Scientist: What are we starting from?

Colleague: The target is a Secundilactobacillus monooxygenase: MITQLSLTFGSQQVLSELQHRYPERSMLLLDTSTAGQQLALLDVSGQPSVFSSPVHYDIKLHRGTTSWQGFVNFIFLDNLSADDQKVFNSKANHFVTTEAMPDGMRSIYFMKDEKNRSNNIILSTWDTSADYALWKRSPSFKPFEYFKSTQNNYHEASYHFIEETQQSK

The starting design is an 87-residue helical minibinder: MREEEELRRFRERARSFLREFEENARTITPDEALRLEEKLDRERGELHQELAGTPLEEKAKELVEEFMEQMDRLWEEYLRRYLRKRR

Co-folded model of the target and the binder:
Amino acid sequence: MITQLSLTFGSQQVLSELQHRYPERSMLLLDTSTAGQQLALLDVSGQPSVFSSPVHYDIKLHRGTTSWQGFVNFIFLDNLSADDQKVFNSKANHFVTTEAMPDGMRSIYFMKDEKNRSNNIILSTWDTSADYALWKRSPSFKPFEYFKSTQNNYHEASYHFIEETQQSK
Amino acid sequence: MREEEELRRFRERARSFLREFEENARTITPDEALRLEEKLDRERGELHQELAGTPLEEKAKELVEEFMEQMDRLWEEYLRRYLRKRR
Repeated sequence: MITQLSLTFGSQQVLSELQHRYPERSMLLLDTSTAGQQLALLDVSGQPSVFSSPVHYDIKLHRGTTSWQGFVNFIFLDNLSADDQKVFNSKANHFVTTEAMPDGMRSIYFMKDEKNRSNNIILSTWDTSADYALWKRSPSFKPFEYFKSTQNNYHEASYHFIEETQQSK
Repeated sequence: MREEEELRRFRERARSFLREFEENARTITPDEALRLEEKLDRERGELHQELAGTPLEEKAKELVEEFMEQMDRLWEEYLRRYLRKRR
């Protein structure tokens, strides 16, 4: 069972070369649809990172499949106060243990930045981006919307998983 | 005044994102619409950070709420159409 994800950013060429350099690892290329934004490479192997400038996220809660496909969204909730952290943990645990799985959700991970423990990340994967958009407007997302309205550093980044391209040598 | 200029800049940019979504509602993809909302969320965060603790903090919150409600209404209309097409 993996307990940490590692992420790095770059051009498709650079990240593909890195991915192919370590074929024994589960590394997944993420493409943004926004022009000019960098791609991301996500290492889900559970092994020590080989990235030179990694971001590490410690998984605290997980629900759903462990296959990595489709649309992926990151919600960043930076700089939570101790009180807000307790509320967030409670809402995340309730979602994982009690709520019905939203239509089209494949997985959700509640994580903390390894270096900044007040920075929380919700990573979710979906059949389609429309499924995610519907969830954001649903009652099951409402507990997390509180943090959007009261948190100055709330932001999101969205991607699609890219099929692996041909290997390079 | 710098604080008033930040409010005007936010309003202009937010209005531009909402107009782009609304005018292209029949052709915009969910990904493209999510990117417009993502841009609005960034502008919201920057405005709150800039005006926190200033006399205009509450006005900034009211302005942000106004545009976020408009964005939500655009999404409801869009998703209603989108779901009908998928069937």

All structures and outcomes here are computed predictions, with no laboratory measurement behind them.

Scientist: Where does the binder sit?

Colleague: Its second and third helices meet the target helix spanning Ser129 to Arg137. The second also reaches the target's Ser33–Thr34 loop, Phe71, and the stretch from Lys148 to His160. Whenever we discuss an edit, the edited residue is the binder's and its partners are the target's.

Scientist: Take arginine 42 to glutamate, glutamine 49 to tryptophan, leucine 79 to arginine and leucine 83 to glutamine. The first two only graze the target, while both leucines rest on Leu134, and Leu79 also on Ala133. Should this variant be avoided?

Colleague: Yes, predicted binding drops sharply, and no reliable pose emerges. Polar replacements probably suit that hydrophobic patch poorly.

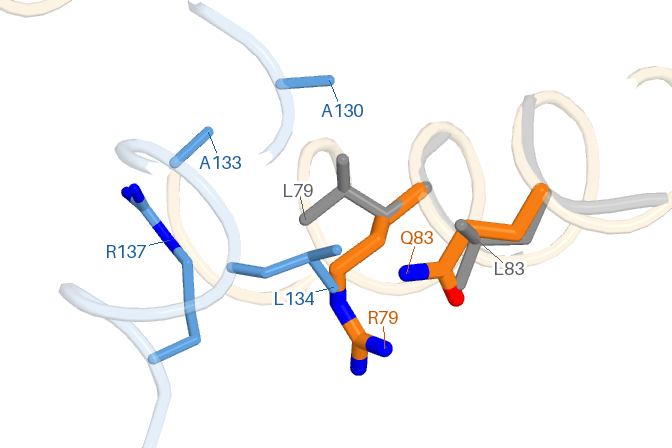
Leucine 79 to arginine and leucine 83 to glutamine are overlaid on the starting pose near Ala133 and Leu134, with old side chains gray, new ones orange and target residues blue. Each close-up shows one of several predicted models, with close polar atoms joined by dashes; the discussion ignores those that don't recur across predictions.

Scientist: Categorise aspartate 31 to serine, arginine 35 to leucine, arginine 44 to phenylalanine and glycine 45 to tyrosine. Asp31 hydrogen-bonds to Ser129 and His160, Arg35 to Ser33 and Thr34, and Arg44 to the Gln151 and Tyr154 backbones. Gly45 skims Asn152.

Colleague: Strongly affinity-reducing in the prediction, with no dependable placement. Leucine and phenylalanine side chains cannot replace those hydrogen bonds, which may contribute.

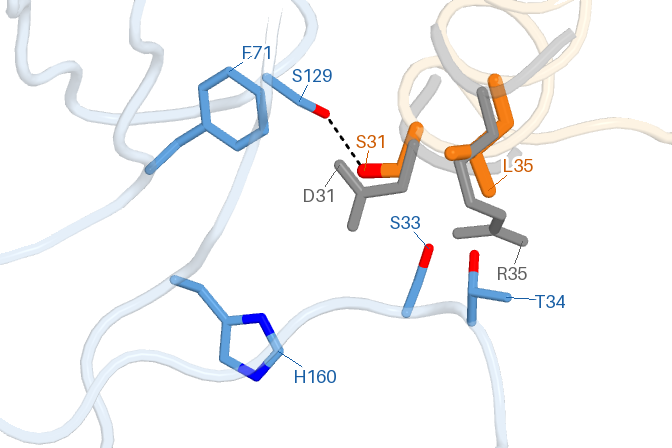
Aspartate 31 to serine and arginine 35 to leucine appear beside target Thr34, Ser129 and His160.

Scientist: Following aspartate 31 to tryptophan, arginines 35 and 42 to tyrosine, and leucine 79 to glutamate, how does the binder compare? Those same contacts with His160, Thr34 and Leu134 are involved.

Colleague: It is predicted to bind far worse than the start, and its position is uncertain. Tryptophan may crowd the site, while glutamate brings charge to a hydrophobic surface.

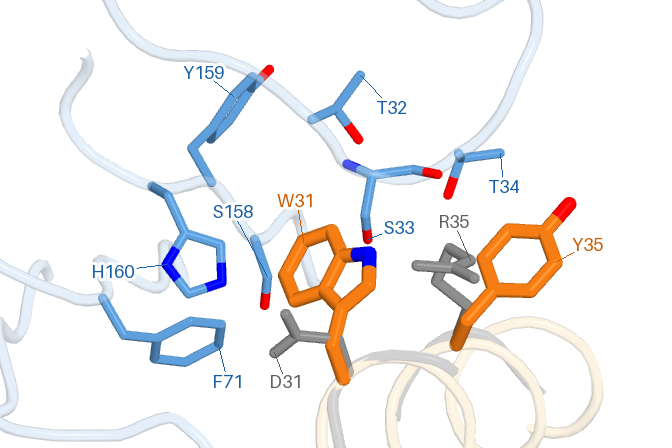
Aspartate 31 to tryptophan and arginine 35 to tyrosine are overlaid on the starting pose near target Thr34 and His160.

Scientist: Consider arginine 44 to methionine, methionine 68 to lysine, tyrosine 82 to tryptophan and arginine 86 to lysine. Arg44 bonds to target backbone, Met68 grazes Lys148, Tyr82 rests on Ala130, and Arg86 pairs with Asp131. Is this likely to harm binding?

Colleague: Yes, it is predicted to be harmful. The pose shifts and Trp82 adds contact with Thr128, but positions 44 and 86 disengage. Binder Glu37 also loses salt bridges to target Lys136 and Lys148, and these losses probably outweigh the new packing.

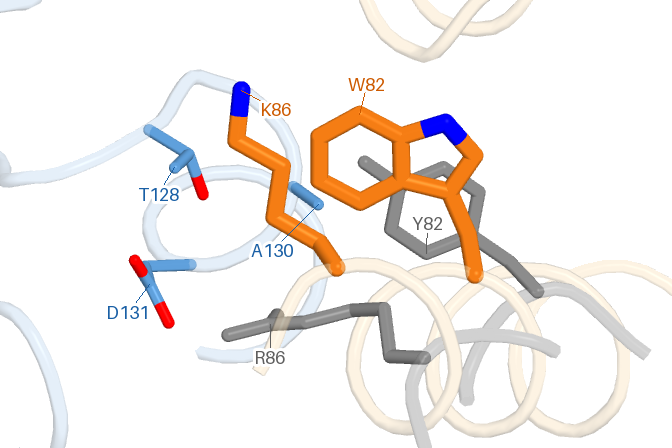
Tyrosine 82 to tryptophan and arginine 86 to lysine appear with target Thr128, Ala130 and Asp131.

Scientist: Take glutamate 38 to asparagine, glycine 45 to asparagine, glutamine 49 to lysine and aspartate 72 to glutamine. Glu38 lies against Glu156, positions 45 and 49 skim a target loop, and Asp72 pairs with Arg137 near Glu145. Should these be avoided?

Colleague: No, they boost predicted binding, and this becomes the working design. Asn45 hydrogen-bonds to Asn153 and the Tyr154 backbone, Asn38 still meets Glu156, and Gln72 hydrogen-bonds to Arg137. Lys49 has no lasting contact. The new bonds and reduced repulsion between acids may together outweigh the salt bridges lost at target Arg137 and Lys148.

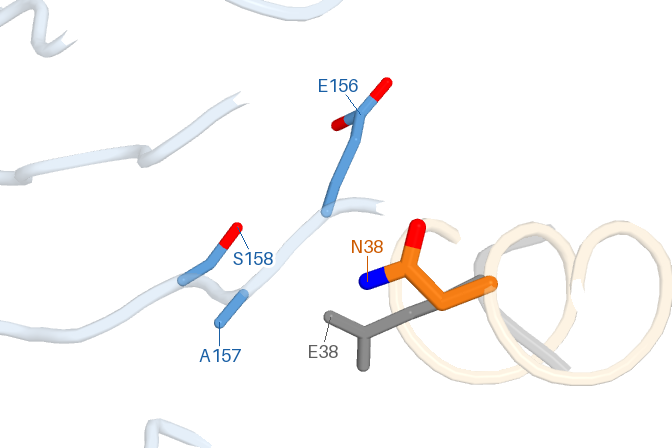
Glutamate 38 to asparagine appears beside target Glu156 and Ser158.

Scientist: Categorise leucine 34 to phenylalanine, asparagine 38 to histidine, arginine 44 to isoleucine and leucine 79 to histidine. Leu34 nestles against Phe71 and Tyr132; the others meet Glu156, Tyr154 and the target helix, respectively.

Colleague: Heavily affinity-reducing as modelled, without a trustworthy pose. The rings may fit poorly where leucines sat, and isoleucine cannot supply arginine's hydrogen bond.

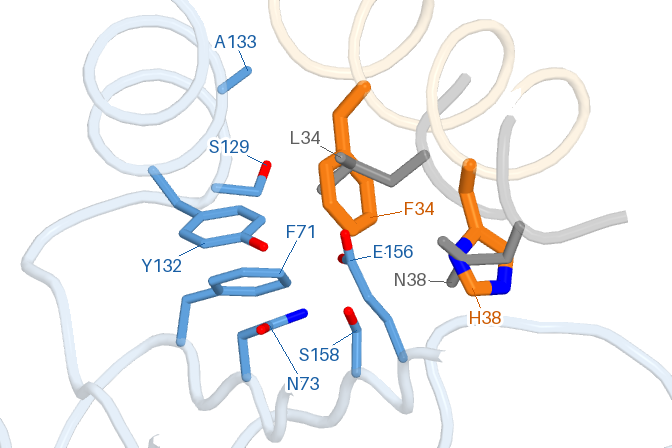
Leucine 34 to phenylalanine and asparagine 38 to histidine appear with target Phe71, Tyr132 and Glu156.

Scientist: How does the binder compare following arginine 35 to tyrosine, glutamate 37 to alanine, histidine 48 to leucine and arginine 86 to phenylalanine? Glu37 bridges Lys136 and Arg137; the others meet Thr34, Thr150 and Asp131.

Colleague: It is expected to bind much worse than the working design, with no clear docking position. Removing the salt bridges is a plausible cause.

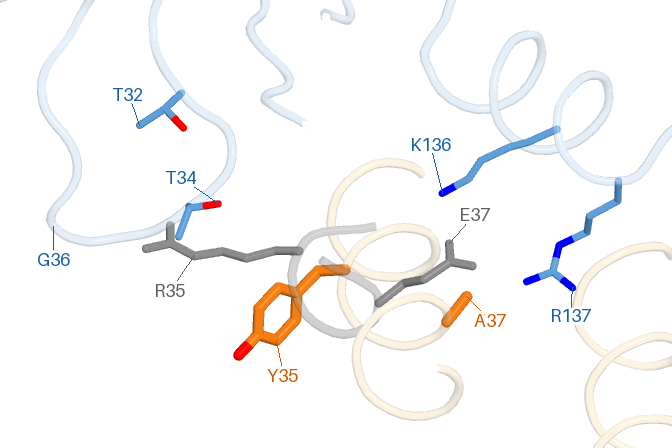
Arginine 35 to tyrosine and glutamate 37 to alanine appear near target Thr34, Lys136 and Arg137.

Scientist: Consider arginine 35 to threonine, glutamate 37 to aspartate, aspartate 41 to serine and glutamine 72 to asparagine. The old residues face Thr34, the Lys136–Arg137 pair, Glu156 and Arg137, respectively. Is harm likely?

Colleague: Yes, predicted binding falls. Thr35 hydrogen-bonds to Ser33 and Asn72 to Arg137, but Ser41 has no stable partner and Asp37 scarcely reaches the basic pair. That suggests position 37 needs length as well as charge.

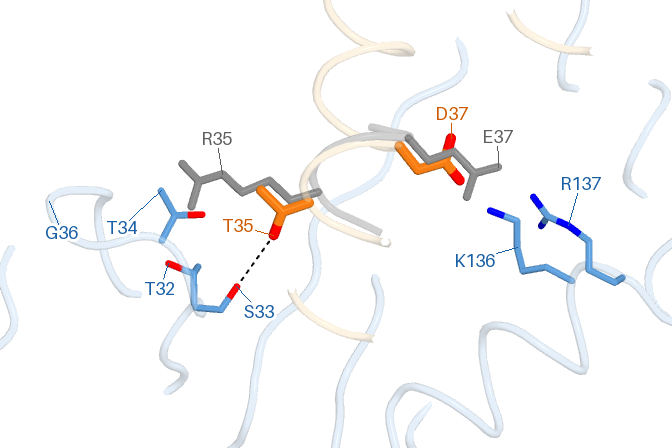
Arginine 35 to threonine and glutamate 37 to aspartate appear with target Ser33, Lys136 and Arg137.

Scientist: Should we avoid proline 30 to aspartate, arginine 35 to threonine, glutamate 37 to histidine and arginine 44 to glutamate? Pro30 rests on Ser129 and Ala130; the others hold Thr34, the basic pair and the Tyr154 backbone.

Colleague: Yes, computed binding drops steeply, leaving the pose unresolved. The replacements at 37 and 44 probably cannot sustain the salt bridges and backbone bond.

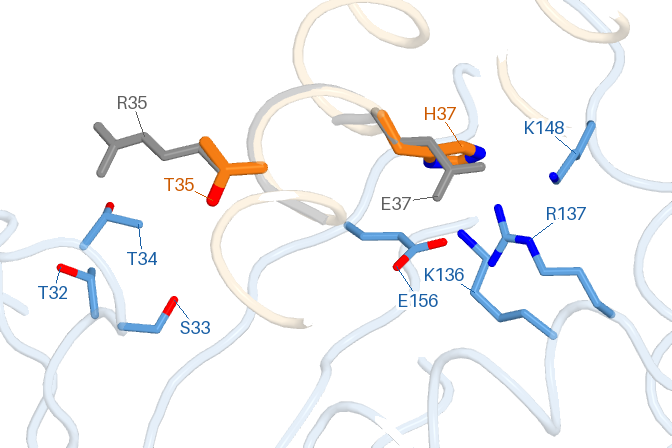
Glutamate 37 to histidine and arginine 35 to threonine are overlaid on the working design's pose near target Thr34, Lys136 and Arg137.

Scientist: Categorise aspartate 31 to serine, aspartate 41 to valine, lysine 49 to methionine and leucine 79 to glycine. Asp31 bonds to Ser129 and His160, Asp41 neighbours Glu156, Lys49 is free, and Leu79 covers Ala133, Leu134 and Arg137.

Colleague: Severely affinity-reducing by prediction, with no convincing pose. Glycine removes leucine's packing surface and may loosen the helix, while serine may not reach both of aspartate's partners.

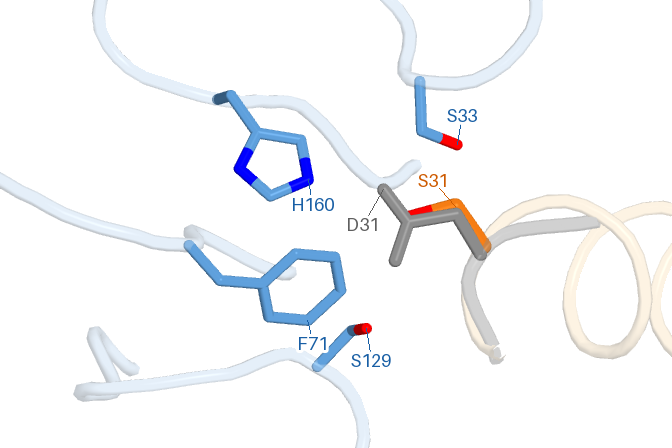
Aspartate 31 to serine is overlaid on the working design's pose beside target Ser129 and His160.

Scientist: Take glutamate 32 to glutamine, aspartate 41 to serine, asparagine 45 to lysine and glutamine 72 to leucine. Glu32 lacks a regular partner, Asp41 neighbours Glu156, Asn45 bonds to Asn153 and Tyr154, and Gln72 to Arg137. How does this compare?

Colleague: It is modelled to bind far worse than the working design and cannot be placed reliably. Losing the amide hydrogen bonds at 45 and 72 could account for that.

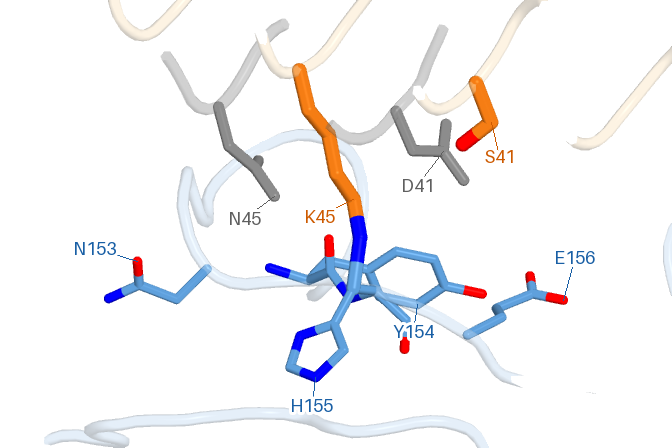
Asparagine 45 to lysine and aspartate 41 to serine appear near target Asn153, Tyr154 and Glu156.

Scientist: Are aspartate 31 to threonine, asparagine 38 to arginine, glutamine 72 to glutamate and leucine 83 to alanine likely to be harmful? Their present partners include His160, Glu156, Arg137 and Leu134, respectively.

Colleague: Yes, the predicted loss is large, and the pose is uncertain. Weaker hydrogen bonding at 31 and reduced packing at 83 are possible reasons, though neither is isolated.

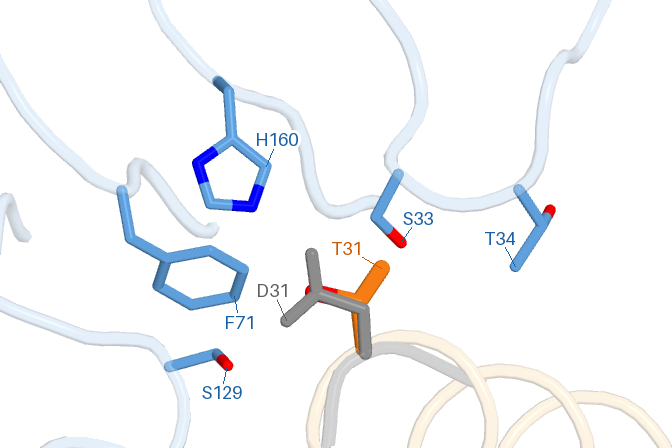
Aspartate 31 to threonine is overlaid on the working design's pose near target Ser129 and His160.

Scientist: Should proline 30 to methionine, aspartate 31 to leucine, arginine 35 to aspartate and histidine 48 to asparagine be avoided? The first two meet Ser129, Arg35 holds Thr34, and His48 touches Thr150.

Colleague: Yes, predicted binding drops, although a pose survives. Met30 and Asp35 keep their predecessors' contacts, and Asn48 meets Asn152. Leu31 lies against Ser33 and Phe71, which probably fails to repay the lost hydrogen bonds to Ser129 and His160.

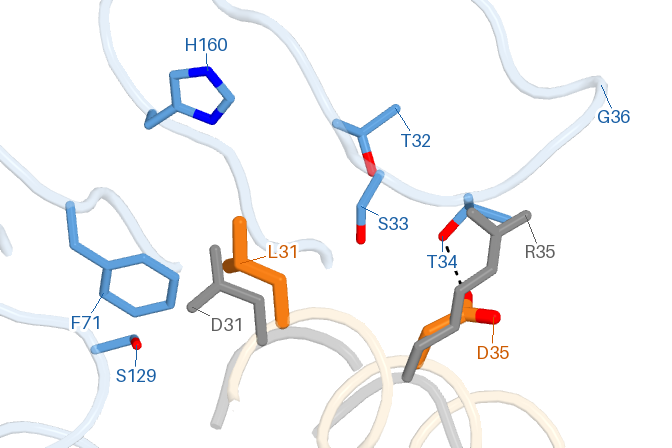
Aspartate 31 to leucine and arginine 35 to aspartate appear with target Ser33, Thr34 and Phe71.

Scientist: Categorise leucine 34 to valine, aspartate 41 to histidine, histidine 48 to asparagine and leucine 79 to valine. The leucines cover the Phe71 and Leu134 patches, Asp41 neighbours Glu156, and His48 meets Thr150.

Colleague: Strongly affinity-reducing as computed, with no settled placement. Valine is hydrophobic too, but its shorter reach and lower helix preference may weaken both patches.

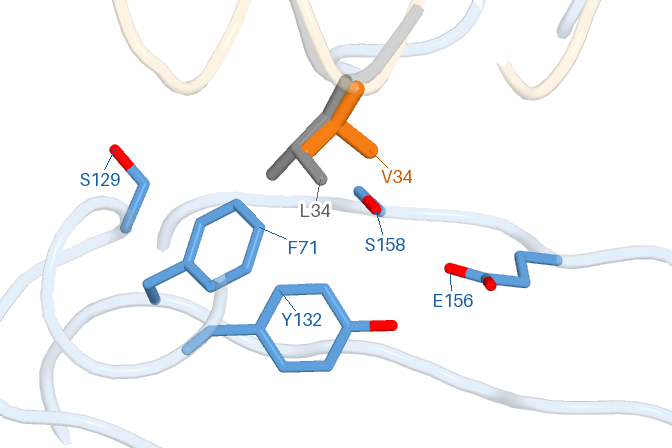
Leucine 34 to valine appears beside target Phe71 and Tyr132.

Scientist: Following proline 30 to aspartate, aspartate 31 to alanine, asparagine 38 to serine and tryptophan 75 to glutamine, how does binding compare? The first two meet Ser129, Asn38 touches Glu156, and Trp75 lies across Ala133 and Arg137.

Colleague: It is predicted to be much worse than the working design's, and no credible pose appears. The variant probably gives up both Asp31's hydrogen bonds and tryptophan's broad packing face.

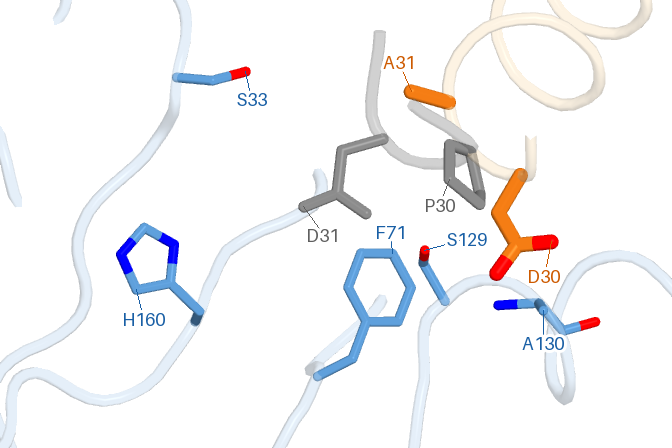
Proline 30 to aspartate and aspartate 31 to alanine appear near target Ser129, Ala130 and His160.

Scientist: Consider aspartate 31 to glutamate, leucine 34 to alanine, arginine 42 to glutamine and leucine 79 to arginine. Asp31 holds Ser129 and His160, Arg42 grazes Glu156, and the leucines cover their hydrophobic patches. Is harm likely?

Colleague: Yes, the prediction is far poorer, with no reliable arrangement. Shrinking one leucine and replacing the other with a charged residue plausibly undermines both patches.

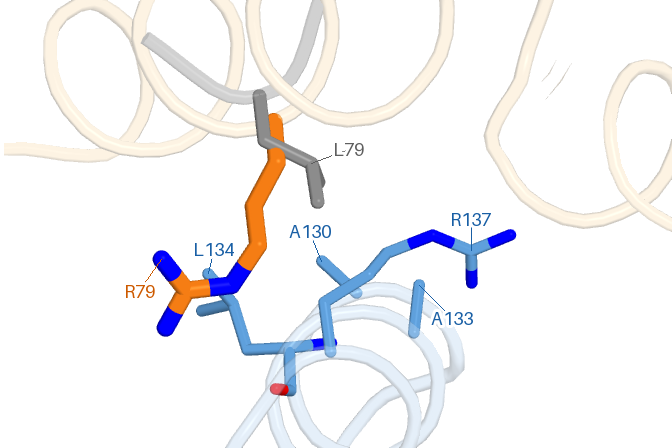
Leucine 79 to arginine is overlaid on the working design's pose near target Ala133, Leu134 and Arg137.

Scientist: Take arginine 35 to glutamate, histidine 48 to tyrosine, leucine 56 to tyrosine and lysine 85 to arginine. Arg35 bonds to Thr34, His48 touches Thr150, and the others have no lasting target contact. Should these be avoided?

Colleague: No, they boost predicted binding, and all four join the working design. Glu35 keeps the Thr34 bond, Tyr48 only grazes Ser149, and Tyr56 and Arg85 remain unengaged. Binder Arg44 gains a hydrogen bond to the target's Lys148 backbone, which may help, but the edited residues' contacts don't explain the gain.

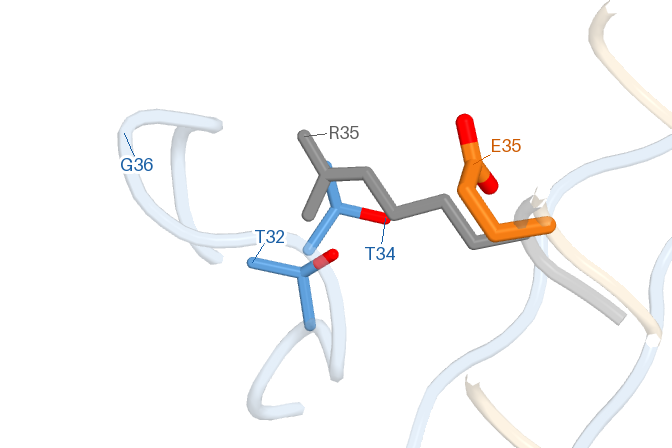
Arginine 35 to glutamate appears beside target Thr32, Thr34 and Gly36.

Scientist: Which design is best overall?

Colleague: That last variant, which has a confidently modelled interface and better predicted binding than the start. It combines Asn38, Asn45, Lys49 and Gln72 with Glu35, Tyr48, Tyr56 and Arg85.

Its sequence is: MREEEELRRFRERARSFLREFEENARTITPDEALELENKLDRERNELYKELAGTPYEEKAKELVEEFMEQMQRLWEEYLRRYLRRRR

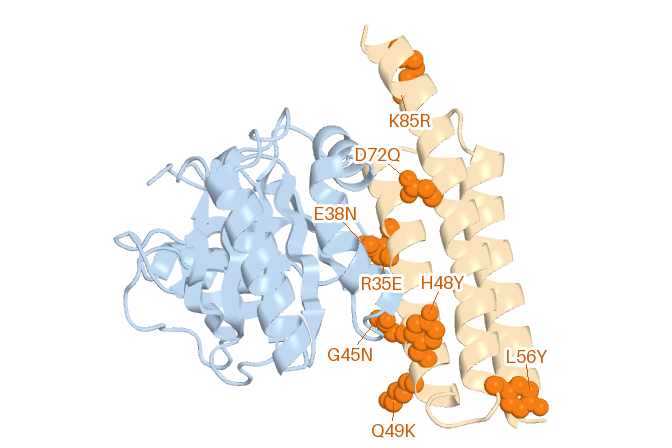
The final complex shows the target in pale blue and the binder in pale orange, with side chains that differ from the start as orange spheres.

Scientist: So what does this target want from a binder?

Colleague: The edits come in groups, so individual preferences are inferences. For packing, the predictions favor binder Leu34 against target Phe71 and Tyr132, and binder Pro30, Trp75, Leu79, Tyr82 and Leu83 along the target helix.

For polar contacts, they favor a short acid at binder position 31 for target Ser129 and His160, and a longer one at 37 for Lys136, Arg137 and Lys148. Binder Arg44 and Asn45 supply hydrogen bonds to target backbone, and neutral amides suit positions 38 and 72, near target acids. Position 35 can hold target Thr34 with either charge.

The predictions argue against resizing the binder's Leu34 or Leu79, putting charge at 79, shortening Glu37, or trading the hydrogen bonds at 31 and 44 for hydrophobic bulk.